Target, the glutaredoxin domain of zebrafish mitochondrial glutaredoxin-related protein 5: QKNLEEMVKKDKVVVFMKGTPAQPMCGFSNAVVQILRMHGVDNYASYNVLDDQDVRQGIKTFSNWPTIPQVFFNGEFVGGCDILLQMHQSGDLVEELQKLGIRS

Starting design, an 84-residue minibinder: SKRVIRTRVNLEGTILSLELTIEPDNLSARFTGADGNVVYFNDNDKEVKQTPMPPEAVILALALFIRYAKSSEEEIIRILKENQ

Folding the sequences together gives this model.
Amino acid sequence: QKNLEEMVKKDKVVVFMKGTPAQPMCGFSNAVVQILRMHGVDNYASYNVLDDQDVRQGIKTFSNWPTIPQVFFNGEFVGGCDILLQMHQSGDLVEELQKLGIRS
Amino acid sequence: SKRVIRTRVNLEGTILSLELTIEPDNLSARFTGADGNVVYFNDNDKEVKQTPMPPEAVILALALFIRYAKSSEEEIIRILKENQ
Repeated sequence: QKNLEEMVKKDKVVVFMKGTPAQPMCGFSNAVVQILRMHGVDNYASYNVLDDQDVRQGIKTFSNWPTIPQVFFNGEFVGGCDILLQMHQSGDLVEELQKLGIRS
Repeated sequence: SKRVIRTRVNLEGTILSLELTIEPDNLSARFTGADGNVVYFNDNDKEVKQTPMPPEAVILALALFIRYAKSSEEEIIRILKENQ
């Protein structure tokens, strides 16, 4: 958990996903990447949970969220794929990214 | 127990082939573009490589998958037949 606390604070946006942004390994992880891309967010820290089962299980306990992908803003858990989609559709995602200083 | 539906969906002008597999404890969807690129969703822990597709198409396919995942098998079939 100490390592996870550092990992979620690595960048303004941190994504735990199956695969990488260049090669997502599930549709939900792919969708998170594409939502961020639509908002001009292409440079963020990502962790491929397929490379580390301790991270895969640990991040679920850390966030109290049972699925991958998981998105963190400024070290705070935001949600998974469905939450990010809802924020995209409502316009809330633009506001949150502006608060981070990533979108003007 | 297992049903496979193969159809086409129009996602705001993007035509994708859909292969929807309905099982008692799993739903999966393979969306394929005209160029052969694929987006795959399932509600189990299977990993499948994703290939490039326009971000808008991926997002609309996700929204459609979520709608199906919240629906009964009968509702999914009715929606597909009514909205071709």

The site on the target combines a loop around Met25, a largely nonpolar helical surface including Phe28, Ala31, Ile35, Met38 and Leu85, and the positively charged Lys18 and Arg56. The binder meets it with its fourth strand, the following loop and its first helix. All structures here are computed models, and every binding outcome is a prediction drawn from them, with nothing measured. Each round edits the incumbent, the best design so far.

## Round 1

What happens with Phe41Ile in the binder's fourth strand and Gln50Tyr in its loop?

Prediction: Computed binding goes down sharply. Originally, Phe41 rests on target Gly27 and Phe28, while Gln50 hydrogen-bonds to target Gln23 and Pro24. The variant cannot be placed reliably, so its contacts are unknown.

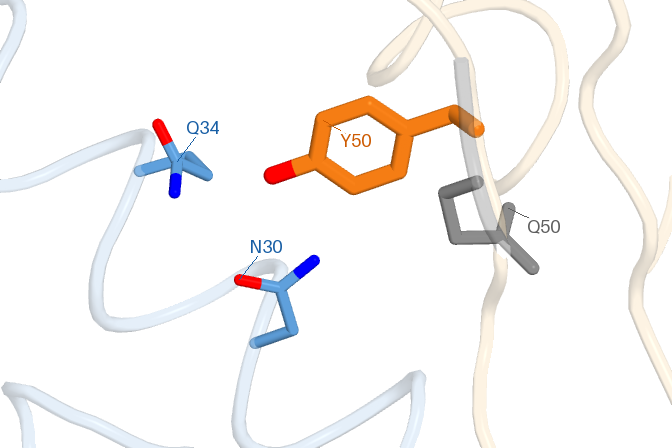
Gln50Tyr near target Asn30 and Gln34, with the old binder overlaid on the new pose, the old side chain gray, the new orange and target residues blue. The close-ups each come from a single predicted structure, whose polar contacts are dashed; the discussion ignores those that don't recur across predictions.

## Round 2

How does the binder fare with Glu47Tyr in the loop and Ile66Arg in the helix?

Prediction: Predicted binding is reduced. Arg66 gains a salt bridge to target Asp82, but Tyr47, lying against target Met25 and Leu50, gives up glutamate's bridges to Lys18 and Arg56. The exchange may be a poor one, though either edit could be responsible.

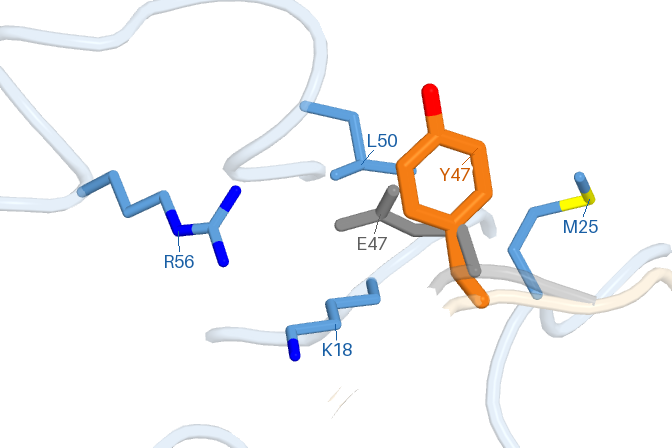
Glu47Tyr with target Lys18, Met25, Leu50 and Arg56.

## Round 3

What follows from Ile59Tyr, Leu62Ile and Phe65Tyr, all in the helix?

Prediction: Predicted binding is greatly reduced. The original side chains cover nonpolar target residues, including Phe28, Ile35, Met38 and Leu85. Added hydroxyls and altered shapes may fit this surface badly, but no dependable pose emerges to show how.

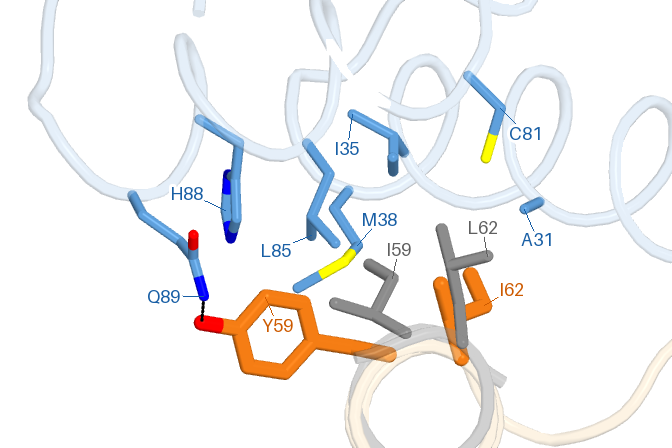
Ile59Tyr and Leu62Ile among target Ala31, Ile35, Met38, Cys81 and Leu85.

## Round 4

What do the helix edits Pro55Ala and Arg67Lys do?

Prediction: They leave predicted binding about unchanged, and the incumbent stays. Ala55 touches target Gln34 where proline touches Met38, trading one small contact for another. Neither residue at binder position 67 steadily engages the target.

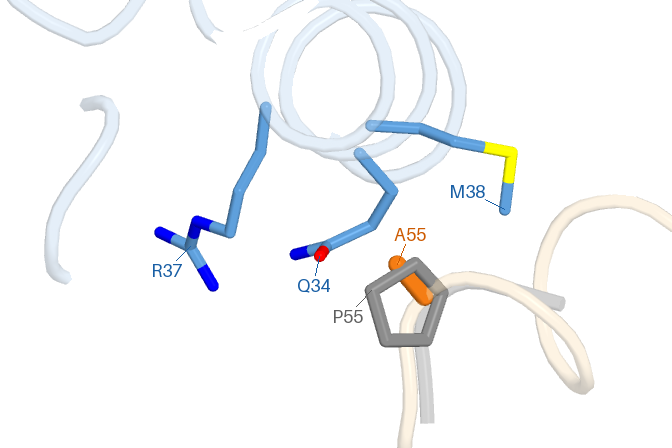
Pro55Ala beside target Gln34, Arg37 and Met38.

## Round 5

What if the helix takes Glu56His, Val58His and Ile59Val?

Prediction: Computed binding goes far down. Binder position 56 still touches target Met38, and His58 adds hydrogen bonds to the target backbone at Gly27 and Ala31, but the shorter Val59 no longer reaches target Ile35. The new polar contacts may be poor substitutes for close nonpolar packing.

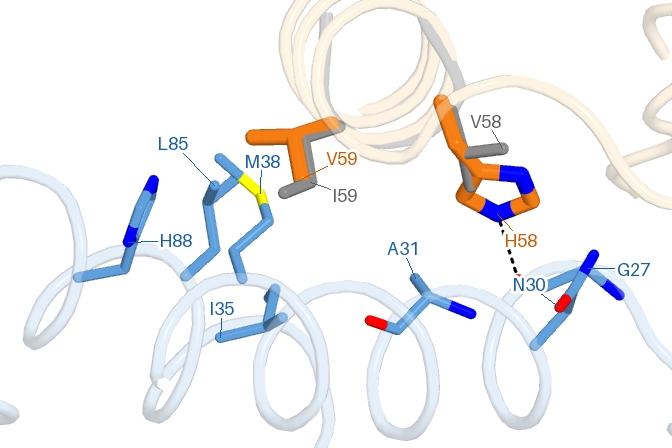
Val58His and Ile59Val with target Gly27, Asn30, Ala31, Ile35 and Met38.

## Round 6

How do the loop edits Asp43Arg, Val48Ser and Ser71Ala compare with the incumbent?

Prediction: Predicted binding is improved, and all three carry forward. Ser48 keeps valine's backbone hydrogen bond to target Met25, and binder positions 43 and 71 have no lasting contact before or after. Binder Asp45 gains a hydrogen bond to target Lys18 and contact with Phe28 but loses its bridge to Arg56. The contacts offer no clear explanation.

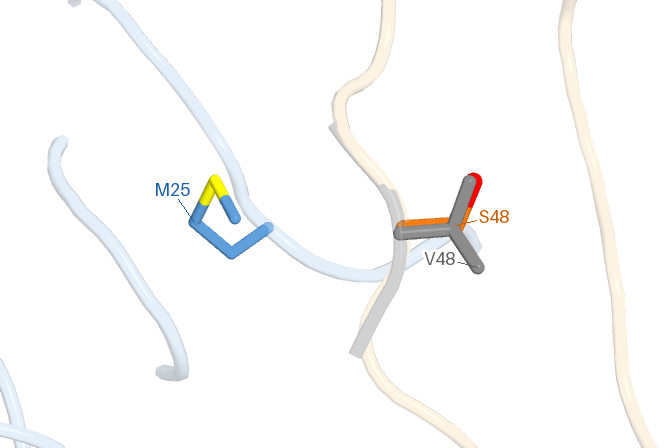
Val48Ser next to target Met25.

## Round 7

What comes of Ser48Met and Gln50Trp in the loop?

Prediction: Predicted binding is strongly reduced. Met48 preserves the backbone bond to target Met25. Trp50 reaches target Ala22 and Gln23, abandoning glutamine's contacts with Pro24, Cys26, Gly27 and Asn30, which suggests that its ring cannot fit the same space.

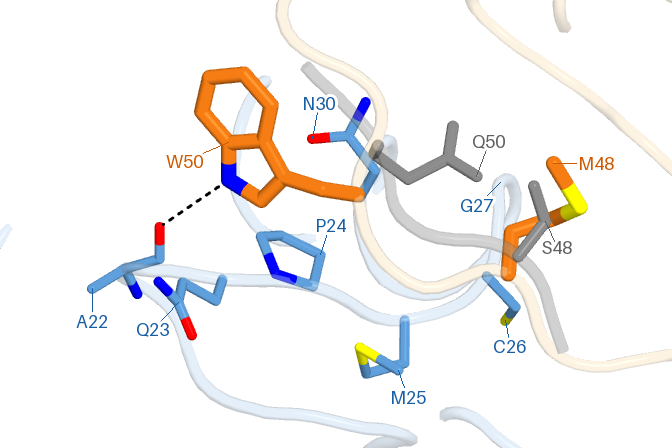
Gln50Trp and Ser48Met along target Ala22 to Gly27 and Asn30.

## Round 8

What about Tyr40His in the fourth strand, paired with Gln50Tyr?

Prediction: Computed binding goes down steeply. His40 loses the backbone hydrogen bond to target Gly27. Tyr50 bonds to target Asn30 but drops the bonds to Gln23 and Pro24. Both edits appear to loosen the hold around the target's loop.

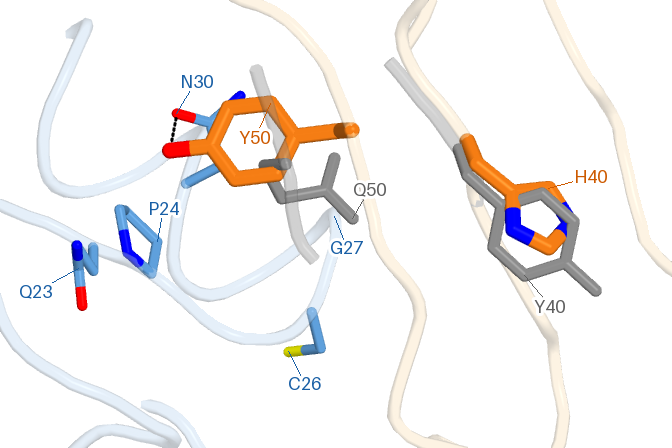
Gln50Tyr and Tyr40His with target Gln23, Pro24, Gly27 and Asn30.

## Round 9

How does the design respond to Gln50Ala in the loop and Val58Gln in the helix?

Prediction: Predicted binding is reduced by a wide margin. Of glutamine's partners, Ala50 retains only target Asn30. Gln58 hydrogen-bonds to that same residue, replacing valine's packing against target Ala31 and Gln34. Lost packing at either position could account for the drop.

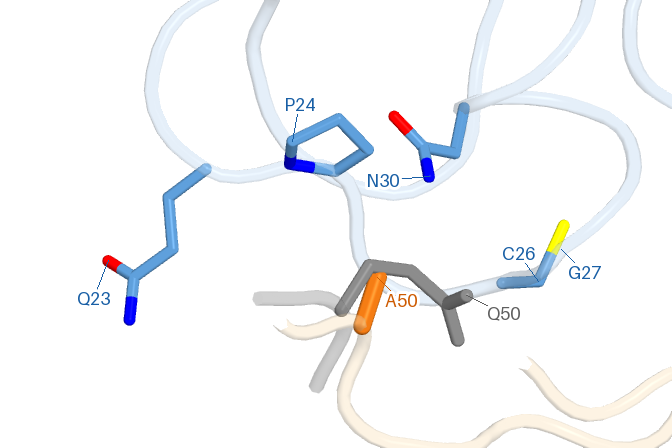
Gln50Ala facing target Gln23, Pro24, Cys26, Gly27 and Asn30.

## Round 10

What is the effect of Glu47Pro in the loop and Leu62Ala in the helix?

Prediction: Computed binding goes up, making this the incumbent. Pro47 keeps contact with target Leu50 but loses the bridge to Arg56, and Ala62 only grazes target Ala31, Cys81 and Leu85, where leucine packs. Meanwhile, binder Asp45 gains salt bridges to target Arg56 and Lys60. Perhaps the smaller side chains let the binder settle differently.

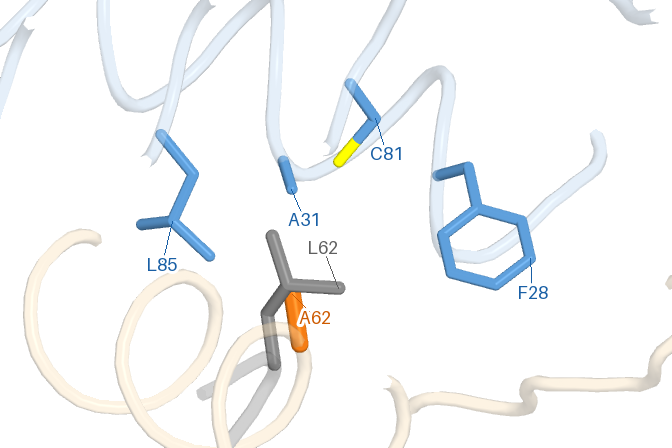
Leu62Ala opposite target Phe28, Ala31, Cys81 and Leu85.

## Round 11

What happens when Thr14Ile, in the second strand, accompanies the reversal Pro47Glu?

Prediction: Predicted binding is essentially unchanged, and neither edit is kept. Binder position 14 has no steady target contact either way. Glu47 regains its bridge to target Arg56, whose benefit may be offset by the cost of taking charges out of water.

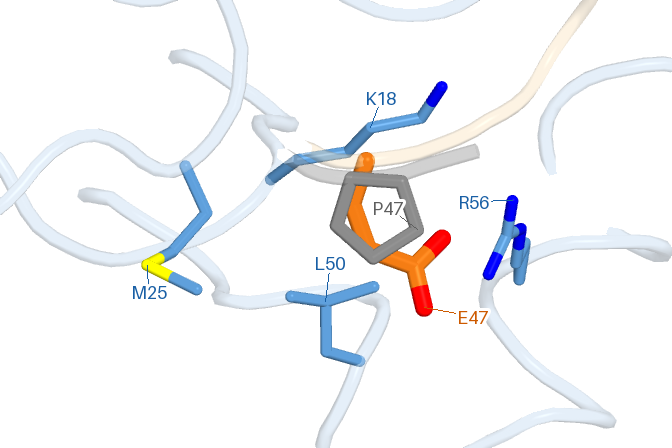
Pro47Glu near target Lys18, Met25, Leu50 and Arg56.

## Round 12

And if Pro47Glu comes with Tyr40Glu in the fourth strand?

Prediction: Computed binding stays about level, so the incumbent holds. Glu47 again pairs with target Arg56. Glu40 keeps tyrosine's hydrogen bond to target Gly27, a backbone interaction that very different side chains can support.

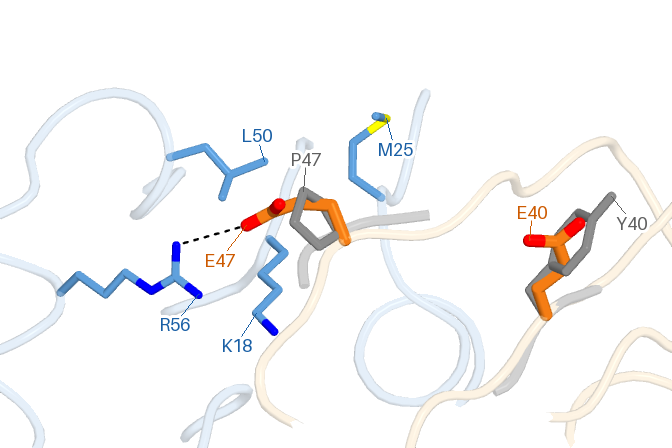
Pro47Glu and Tyr40Glu, with target Lys18, Met25, Leu50 and Arg56.

## Round 13

What does Pro47Glu do alongside Tyr68Met in the helix?

Prediction: Predicted binding is slightly improved, and both edits join the incumbent. Glu47 adds the bridge to target Arg56, while neither tyrosine nor methionine at binder position 68 steadily touches the target. The same bridge brings no gain in the previous two rounds, so the contacts leave this small rise unexplained.

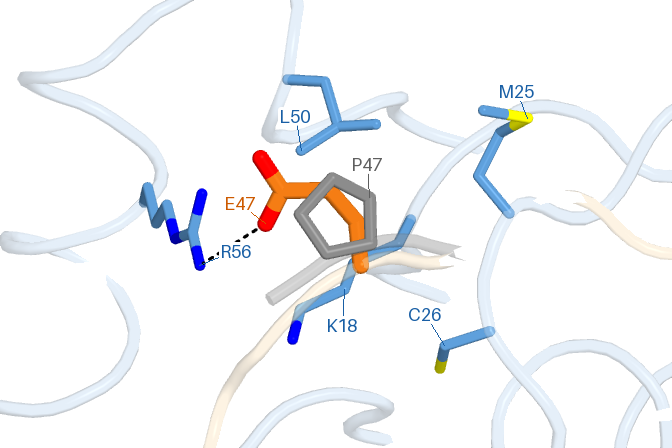
Pro47Glu amid target Lys18, Met25, Cys26, Leu50 and Arg56.

## Round 14

Where do Gln50Thr in the loop and Pro55His in the helix lead?

Prediction: Computed binding goes down heavily. Yet Thr50 keeps glutamine's contacts with target Cys26 and Asn30 and adds a bond to Pro24. His55 bonds to target Gln34 and exchanges Met38 for Arg37. Histidine's bulk may be awkward here, but the contacts do not explain so large a loss.

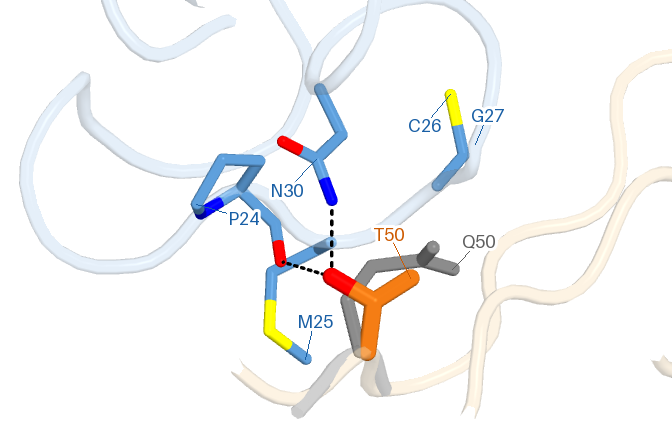
Gln50Thr against target Pro24 to Gly27 and Asn30.

## Round 15

What of Val39Ile in the fourth strand, with Gln50Asn and Pro55Ser?

Prediction: Predicted binding is roughly unchanged, and the edits are set aside. Ile39, like valine, only brushes the target. Asn50 retains an amide and the contacts with target Cys26 and Asn30, while Ser55 keeps proline's partners, target Gln34 and Met38. Similar size and chemistry probably preserve the fit.

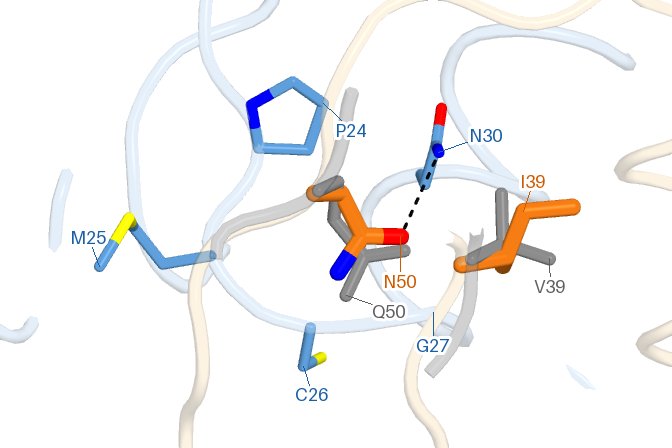
Gln50Asn and Val39Ile by target Pro24 to Gly27 and Asn30.

## Round 16

How do Asn42Ser in the fourth strand and Glu47Pro in the loop perform?

Prediction: Computed binding holds about steady, and the incumbent remains. Binder position 42 merely skims target Phe28 in both versions. Pro47 stays against target Leu50 without the bridge to Arg56, again suggesting that this bridge is dispensable.

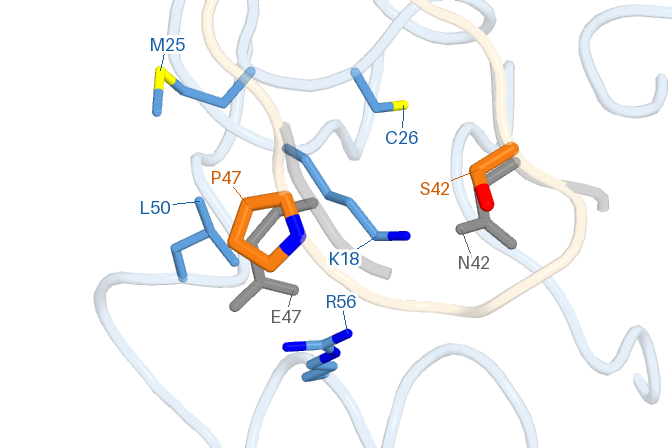
Glu47Pro and Asn42Ser with target Lys18, Met25, Leu50 and Arg56.

## Round 17

What results from Lys46Tyr in the loop and Ile66Phe in the helix?

Prediction: Predicted binding is about unchanged, so neither carries forward. Tyr46 keeps the backbone bond to target Lys18. Phe66 extends isoleucine's packing on target Phe28 and Asp82 to include Cys81 and Leu85, but the broader contact brings no evident benefit.

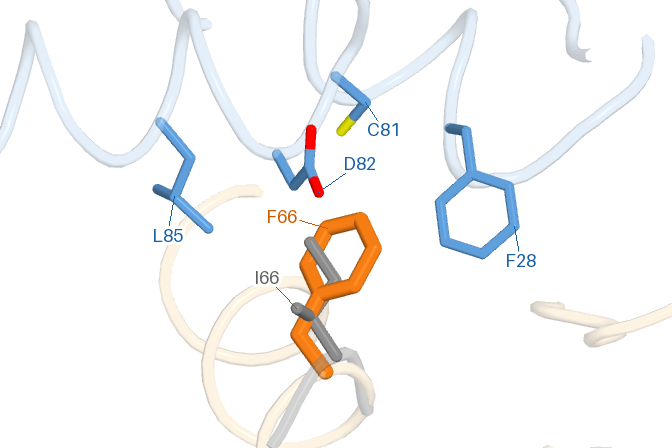
Ile66Phe over target Phe28, Cys81, Asp82 and Leu85.

## Round 18

What if the loop's charge is reversed at Lys46Glu, together with Pro55Ala?

Prediction: Computed binding hardly moves, and the incumbent stands. Ala55 still meets target Gln34 and Met38. Glu46 loses the bond to target Lys18, and binder Asp45 its bridges to target Arg56 and Lys60. A new bridge from binder Lys70 to target Asp82 may compensate.

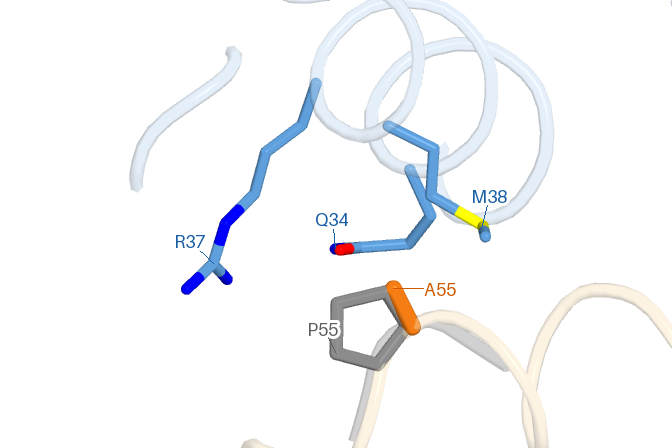
Pro55Ala with target Gln34, Arg37 and Met38.

## Round 19

How do Glu47Trp and Ser48Phe in the loop fare with Pro55His?

Prediction: Predicted binding is much reduced. Trp47 lies on target Met25 and Leu50 without the bridge to Arg56, Phe48 keeps its backbone bond, and His55 again reaches target Arg37. Binder Gln50 loses its hydrogen bond to target Asn30, so the added bulk may shift the loop.

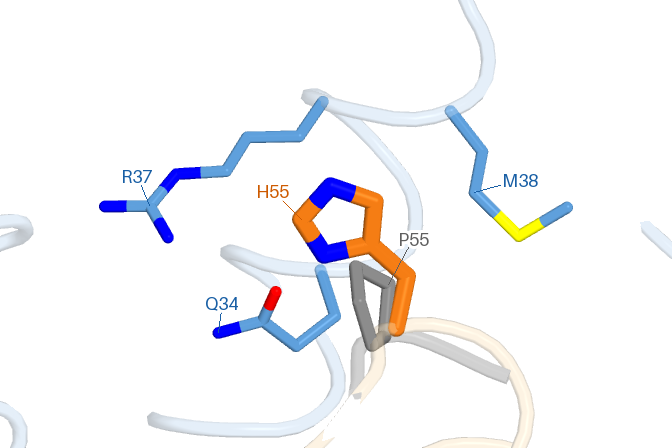
Pro55His against target Gln34, Arg37 and Met38.

## The design and its target

The best design overall is the incumbent from round 13: SKRVIRTRVNLEGTILSLELTIEPDNLSARFTGADGNVVYFNRNDKESKQTPMPPEAVILAAALFIRMAKASEEEIIRILKENQ

It carries Asp43Arg, Val48Ser, Leu62Ala, Tyr68Met and Ser71Ala. Its predicted binding is greatly improved over the start, and its interface is modelled with confidence.

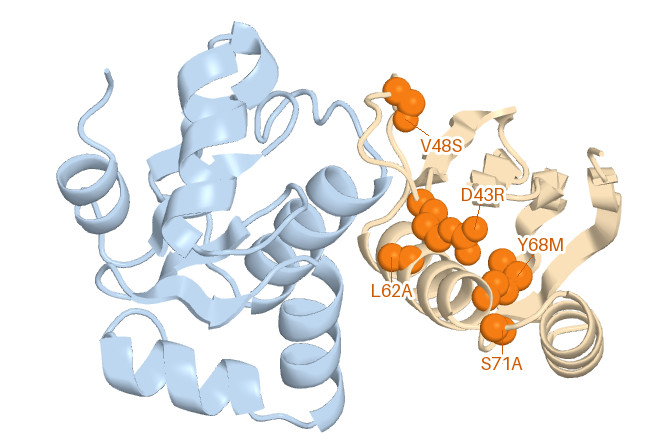
The final complex, with the target pale blue, the binder pale orange and side chains that differ from the start as orange spheres.

Along the target's loop, the predictions favor backbone hydrogen bonds from binder positions 40 and 48 to target Gly27 and Met25, and an amide, glutamine or asparagine, at binder position 50 beside target Cys26 and Asn30. Binder Asp45 supplies a negative charge for target Lys18, Arg56 and Lys60, while position 47 accepts glutamate or proline against target Leu50.

On the helical surface, the favored designs keep binder Phe41 and Phe65 on target Phe28, with isoleucine or phenylalanine at position 66. The aliphatic binder residues Val58 and Ile59 cover target Ala31, Ile35 and Met38. Small residues suit binder position 55 (proline, alanine or serine) and apparently 62 (alanine).

The predictions disfavor designs with aromatic residues, alanine or threonine at binder position 50, bulky residues at 48, histidine at 55, polar residues at 58, and tyrosine or valine at 59. Each of these appears only alongside other edits, so these warnings are inferences from recurring patterns.